# Refining a nanobody against a Spirochaetales metal-sulfur cluster biosynthetic enzyme

The starting design is a nanobody that rests all three of its CDR loops on a metal-sulfur cluster biosynthetic enzyme from Spirochaetales.

Target: MISKTDILESLKKVIDPEIGINIVDVGLIYRVEPREDAVEVDFTLTSPGCPLADTINQEIIEVIKKDHGVKEVVTNLVWNPPWSMEFLSEDARISLGYPI

Starting design: QVQLVEYGGGSVQAGGYLRLSCVASGSVSRLLMMGWYRQAPGKERELVASITFGGITDYADSVKGRFTISRDNAKNTVYLQMNSLKPEDTAVYYCAAEDISDPDDIYWGQGTQVTVSS

In silico complex, binder last:
């Protein structure tokens, strides 16, 4: 069975194109859940008006299928809690020039 | 290393209430799942309630409607409000958490005793 850590490593390959940082380090991933035949992912975006929701959603699905060969990837775009700069990893804050 | 510290346990009469809390400290990145498990004497540890970073909750059938889990993401704290307590709720209650840096390695607290007398 795929581990949560393995899924997160794959998700680090997905870049938020508005920020230029992978979606895990931006803090967009709220839940990863491996199942026997599937992987579930809850993710958010930095704002509700982001036009790239479908692109990021599709890249999440594609990278997990490619890296792990799972039959099904279920994604949920969620808005609670709203994304905040506090969710950035330390590395992401440094890259963007924010105080850590 | 993430450390979990529970408090709020104690003894109470049946029908009473208690509120547990658990604070995570140390090298915390971002906590994904936080939750409460319990273990009564001679029984296996069982899930009582869990809550995701996004606020999605799950409850054991035996506590639904009586217990409420909540969390404060800014304080890395999870709470369990325990109402309408019954003697069968008597157990050691353990806090659990997954950190995003290594979510497969679940962190556990040392446990807090809850005793409900009839």
């Amino acid at each position: 069975m795929i581990s949560k850590t393995d899924i997160l490593e794959s998700l680090k390959k997905v870049i938020d194109p508005e920020i230029g940082i992978n979606i895990v380090d931006v803090g967009l991933i709220y839940r990863v859940e491996p199942r026997e035949d599937a992987v579930e992912v809850d993710f958010t975006l930095t704002s509700p008006g982001c036009p790239l929701a479908d692109t990021i959603n599709q890249e999440i699905i594609e990278v997990i299928k490619k890296d792990h060969g799972v039959k099904e990837v279920v994604t949920n775009l969620v808005w609670n809690p709203p994304w905040s700069m506090e969710f950035l990893s330390e590395d992401a804050r440094i890259s963007l020039g924010y105080p850590i | 290393q993430v450390q979990l510290v529970e408090y709020g346990g104690g003894s109470v009469q049946a029908g009473g209430y208690l509120r547990l809390s658990c604070v995570a400290s140390g090298s915390v990145s971002r906590l994904l799942m936080m939750g409460w498990y319990r273990q009564a004497p001679g029984k296996e540890r069982e899930l009582v309630a869990s809550i995701t970073f996004g606020g999605i909750t799950d409850y054991a059938d035996s506590v639904k409607g009586r217990f409420t889990i909540s969390r404060d993401n800014a304080k890395n704290t999870v709470y369990l409000q325990m109402n309408s307590l019954k003697p069968e709720d008597t157990a050691v209650y353990y806090c659990a958490a997954e950190d995003i840096s290594d979510p497969d390695d679940i962190y556990w607290g040392q446990g807090t005793q809850v005793t409900v007398s009839s």

In the nanobody's CDR1, R30 hydrogen-bonds to the backbone of target I29. In CDR2, F53 lies against target Y30, P81 and F87. In CDR3, E98 forms a salt bridge with target K4, P103 meets target K4, T5 and L8, and D104 hydrogen-bonds to target S3, K4 and T5.

All structures and binding effects here are computed predictions, not experimental results. Numbering is sequential along each chain. Each mutant is made from and compared with the reference, the best design so far.

## 1. P103A

Problem: What happens when P103A replaces the proline in CDR3?

Solution: Predicted binding is greatly reduced. The proline ring fits against target K4, T5 and L8, whereas the mutant has no reliable placement. Alanine probably gives up both contact surface and loop rigidity.

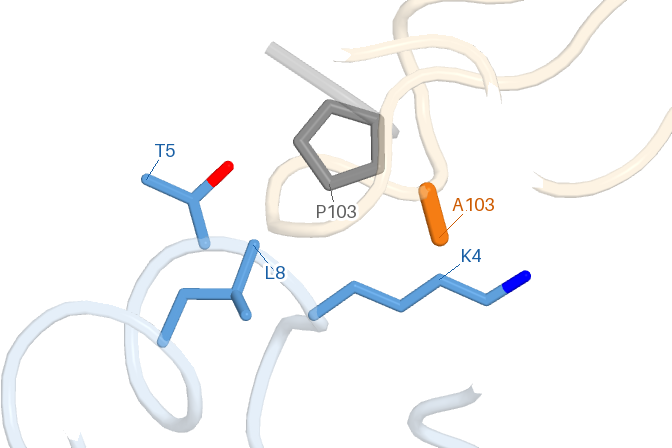
P103A laid onto the reference pose, with the old side chain gray, the new one orange, and target K4, T5 and L8 blue. Throughout, dashed lines are the polar contacts of just the one model drawn; a bond that most other predictions lack is treated as absent in the text.

## 2. F53L/D104Y

Problem: How does F53L/D104Y, spanning CDR2 and CDR3, fare?

Solution: It is predicted to bind far worse, and its position is uncertain. Losing either the aromatic ring beside target Y30 or the aspartate's hydrogen bonds could be responsible.

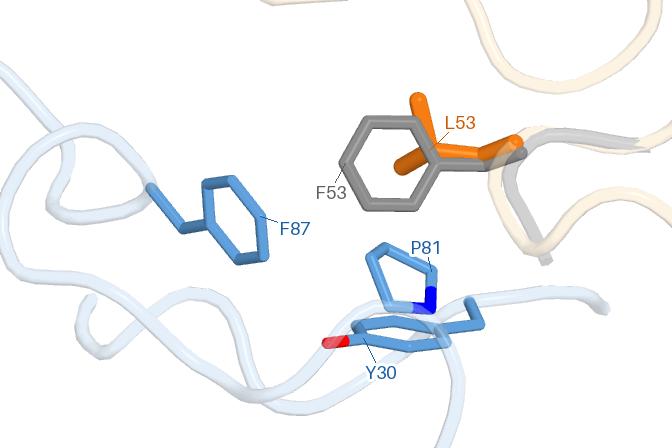
F53L overlaid on the reference pose, near target Y30, P81 and F87.

## 3. D102Y/D104I

Problem: What does D102Y/D104I do by removing two CDR3 charges?

Solution: Predicted binding falls sharply, with no dependable docking. Binder D102 only grazes target T5, so the well-connected D104 is the likelier loss, although this pair cannot separate them.

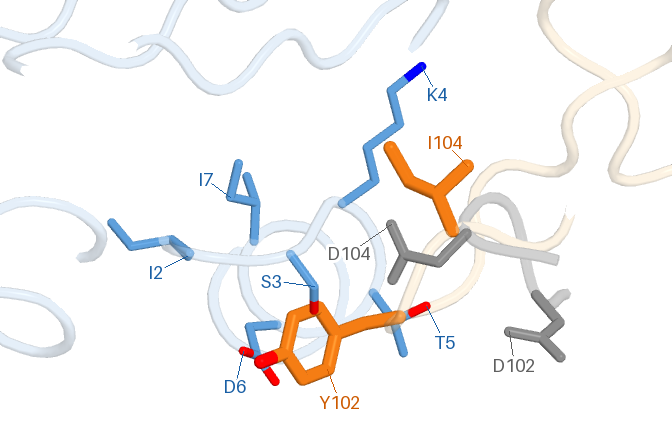
D102Y/D104I overlaid on the reference pose, along target I2 through I7.

## 4. L32E/F53L

Problem: What follows from changing CDR1 and CDR2 with L32E/F53L?

Solution: The mutant is predicted to bind much worse and cannot be placed reliably. Binder L32 lightly brushes target I29 and Y30, where a charge may be unwelcome, and the F53 ring disappears too.

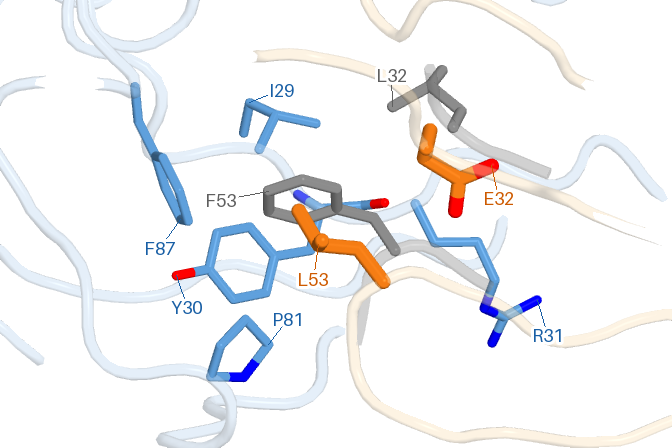
L32E/F53L near target I29, Y30, R31, P81 and F87.

## 5. R30I

Problem: How does CDR1 respond to R30I?

Solution: Predicted binding is greatly reduced, leaving no clear arrangement. An isoleucine side chain cannot replace arginine's hydrogen bond to the backbone of target I29, which this reference may depend on.

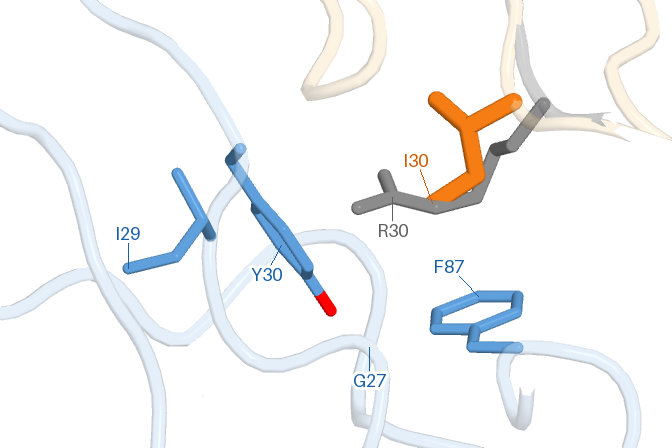
R30I overlaid on the reference pose, near target G27, I29, Y30 and F87.

## 6. T52S

Problem: What comes of removing a methyl group from CDR2 with T52S?

Solution: Predicted binding is improved, and T52S joins the reference. Threonine scarcely reaches target R31, while serine settles against it, perhaps because the smaller side chain permits a closer approach.

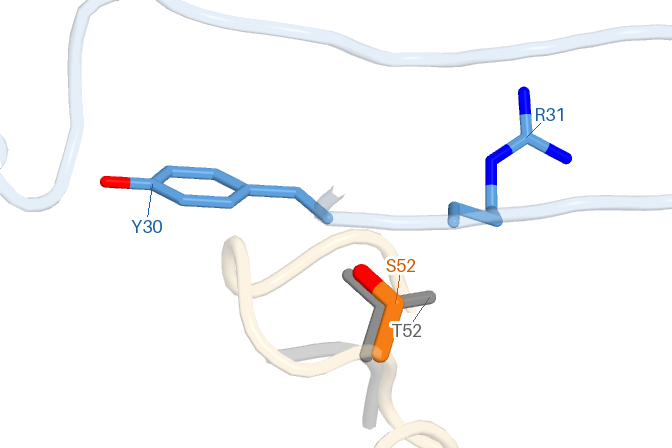
T52S beside target Y30 and R31.

## 7. R30I/I56R

Problem: What happens when R30I/I56R takes an arginine from CDR1 and adds one to CDR2?

Solution: The mutant is predicted to bind better, and both mutations are kept. Binder I56 hardly meets target D42, but R56 forms a salt bridge with it and lies against target R31 despite their like charges. Binder I30 trades the backbone hydrogen bond for contact with target G27. Elsewhere, binder L32 gains packing against target Y30, while D104 loses packing against target S3 and K4.

Since R30I alone fares badly in the starting design, the salt bridge plausibly compensates, though T52S is now present too.

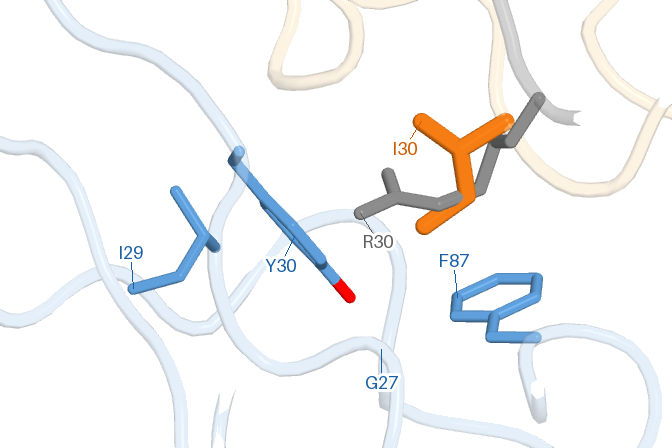
R30I near target G27, I29, Y30 and F87.

## 8. L32E/F53L

Problem: How does L32E/F53L fare in this updated reference?

Solution: Predicted binding again drops steeply, with no trustworthy placement. Both original residues now press against target Y30, so adding charge and removing a ring probably disrupts a shared hydrophobic patch.

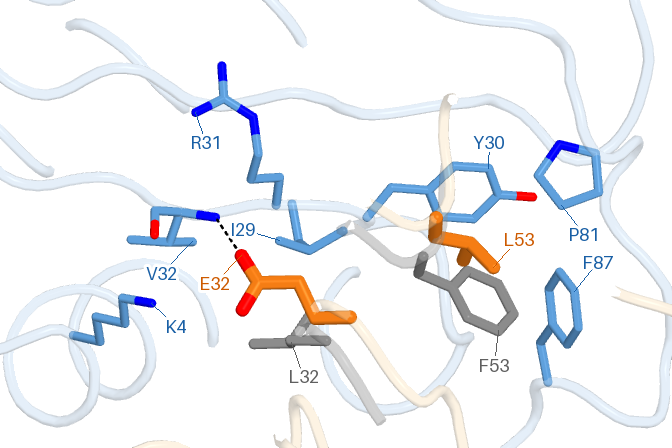
L32E/F53L with target residues including I29, Y30, P81 and F87.

## 9. S29G

Problem: What is the effect of S29G in CDR1?

Solution: It is predicted to bind far worse. Neither residue holds a lasting contact with the target, so contacts do not explain this. Glycine may make the loop too flexible.

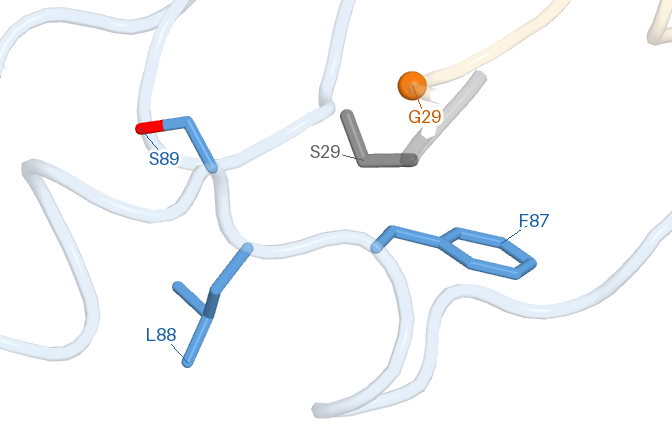
S29G near target F87, L88 and S89.

## 10. I30V/I100L

Problem: What does I30V/I100L do by reshaping hydrophobic residues in CDR1 and CDR3?

Solution: Predicted binding is reduced. Binder position 30 shifts from target G27 to F87, and position 100 keeps target L8 but loses V24. Shape seems to matter, though neither mutation is tested alone.

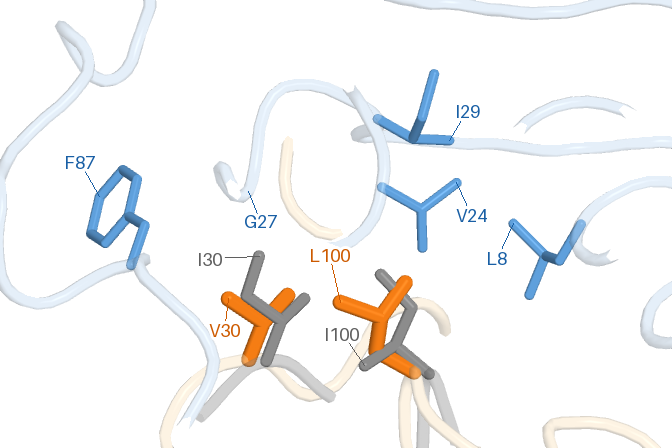
I30V/I100L among target L8, V24, G27, I29 and F87.

## 11. S29Q

Problem: What happens when S29Q lengthens a polar side chain in CDR1?

Solution: Predicted binding is improved, making this the reference. Where serine has no stable partner, glutamine hydrogen-bonds to the backbone of target V24 and F87 and rests against L88 and S89. Its extra length apparently bridges the gap.

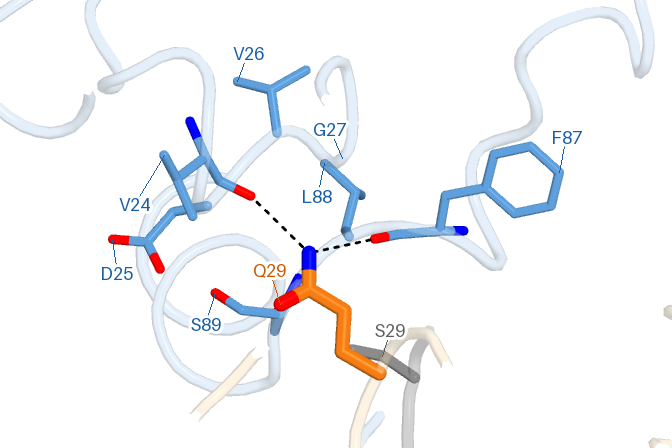
S29Q between target V24 through G27 and F87 through S89.

## 12. D104N

Problem: How does swapping an acid for its amide with D104N affect CDR3?

Solution: The mutant is predicted to bind far worse, and its docking is unresolved. Aspartate hydrogen-bonds to target S3 and T5 and the backbone of K4 and T5. These sit at the start of a helix, where exposed NH groups generally favor negative charge, which asparagine lacks.

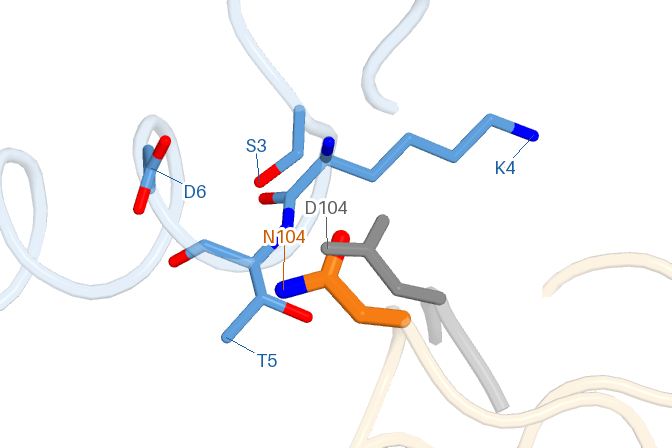
D104N overlaid on the reference pose, beside target S3 through D6.

## 13. D104S

Problem: What about a small hydroxyl side chain there, with D104S?

Solution: Predicted binding is greatly reduced, without a reliable fit. Serine can hydrogen-bond, but probably lacks the reach and charge to sustain aspartate's network.

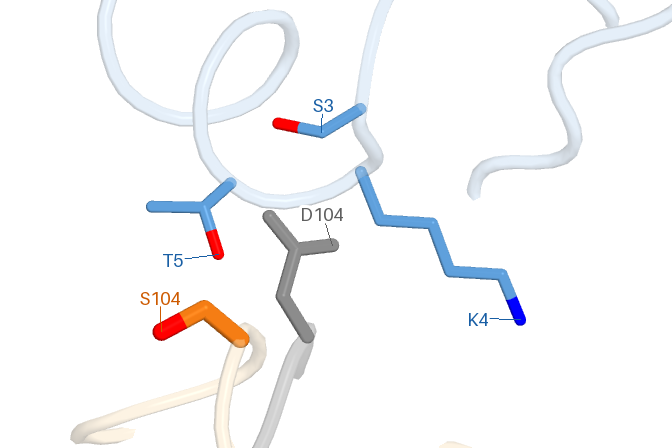
D104S overlaid on the reference pose, beside target S3, K4 and T5.

## 14. S52N/F53L

Problem: What results from changing CDR2 neighbors with S52N/F53L?

Solution: This pair is predicted to bind much worse, with no settled orientation. Asparagine may crowd target R31, and leucine may fit the aromatic patch poorly. Every mutant containing F53L fares badly, but none isolates it.

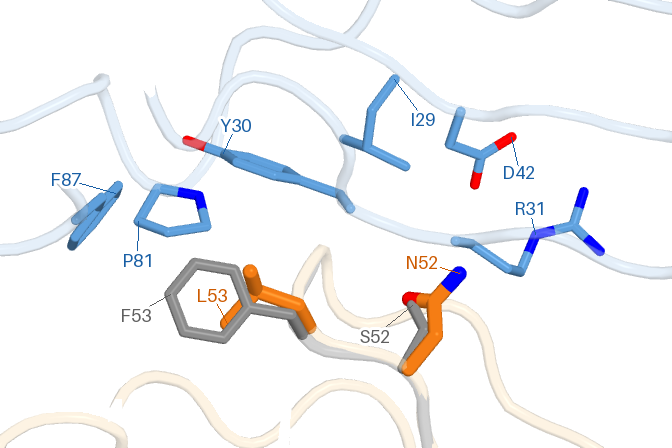
S52N/F53L overlaid on the reference pose, near target Y30, R31, P81 and F87.

## 15. D102N

Problem: What does D102N, an acid-to-amide swap in CDR3, do?

Solution: Predicted binding is essentially unchanged, and the reference keeps D102. Both residues hydrogen-bond to target T5, suggesting that charge is dispensable here. Binder I30 and D104 lose packing against target F87 and T5, respectively, at little apparent cost.

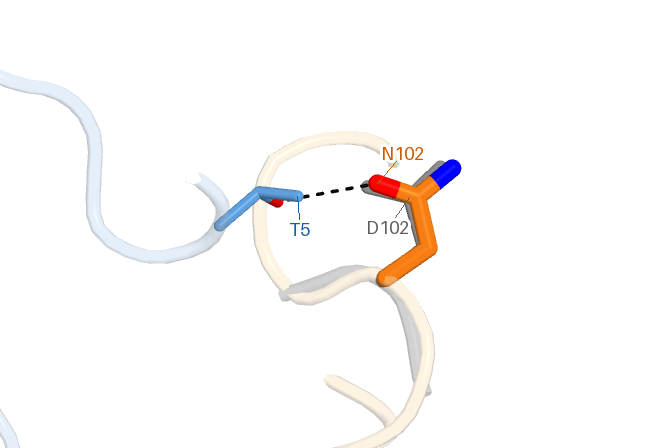
D102N beside target T5.

## 16. G54M/D104I

Problem: How does G54M/D104I, adding hydrophobic side chains to CDR2 and CDR3, perform?

Solution: Predicted binding is much reduced, and no convincing complex emerges. Binder G54 skims target Y30, N80 and P81, where methionine might clash, but losing D104 may be explanation enough.

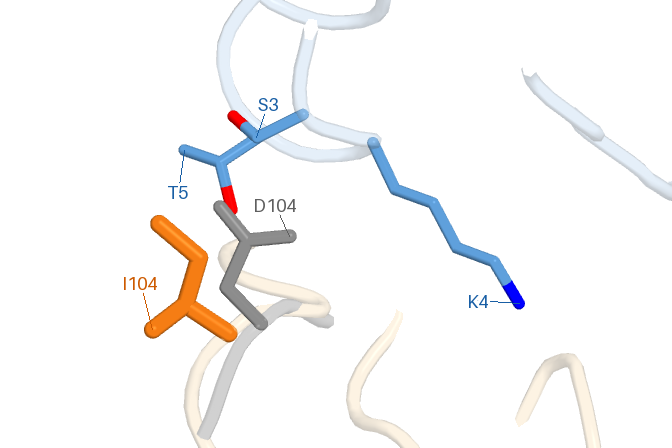
D104I overlaid on the reference pose, beside target S3, K4 and T5.

## 17. Q29F

Problem: What happens when Q29F puts an aromatic ring in CDR1?

Solution: The mutant is predicted to bind worse. Phenylalanine contacts target F87, L88 and S89 but forfeits glutamine's hydrogen bonds to the backbone, and binder I30 loses contact with target F87. Packing alone appears a poor substitute.

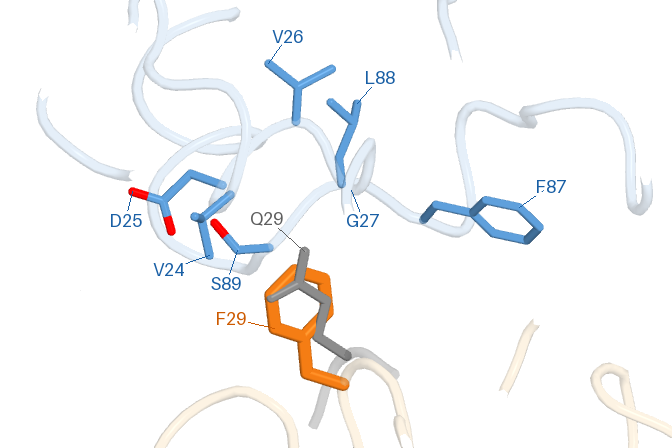
Q29F between target V24 through G27 and F87 through S89.

## What this target wants

The best design comes from mutant 11 and carries S29Q/R30I/T52S/I56R. It is predicted to bind far better than the start, with a confidently modelled interface.

Final design: QVQLVEYGGGSVQAGGYLRLSCVASGSVQILLMMGWYRQAPGKERELVASISFGGRTDYADSVKGRFTISRDNAKNTVYLQMNSLKPEDTAVYYCAAEDISDPDDIYWGQGTQVTVSS

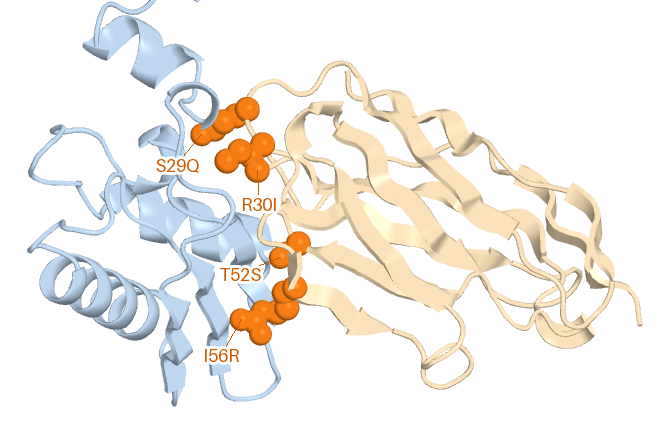
The final complex, with the target pale blue, the binder pale orange and the changed side chains as orange spheres.

In CDR3, the predictions favor aspartate at 104 and proline at 103 against the start of the target helix, supported by acidic E98 and hydrophobic I100. Position 102 accepts either aspartate or asparagine.

In CDR1 and CDR2, they favor a long hydrogen-bonding side chain at 29 and a small one at 52. Evidence from paired mutations also points to hydrophobic L32 and aromatic F53 around target Y30, and a positive charge at 56 facing target D42. Isoleucine at 30 is favored only alongside S52 and R56.

The predictions argue against neutralizing D104, shrinking P103 to alanine, placing glycine or phenylalanine at 29, or combining a charge at 32 with loss of the ring at 53.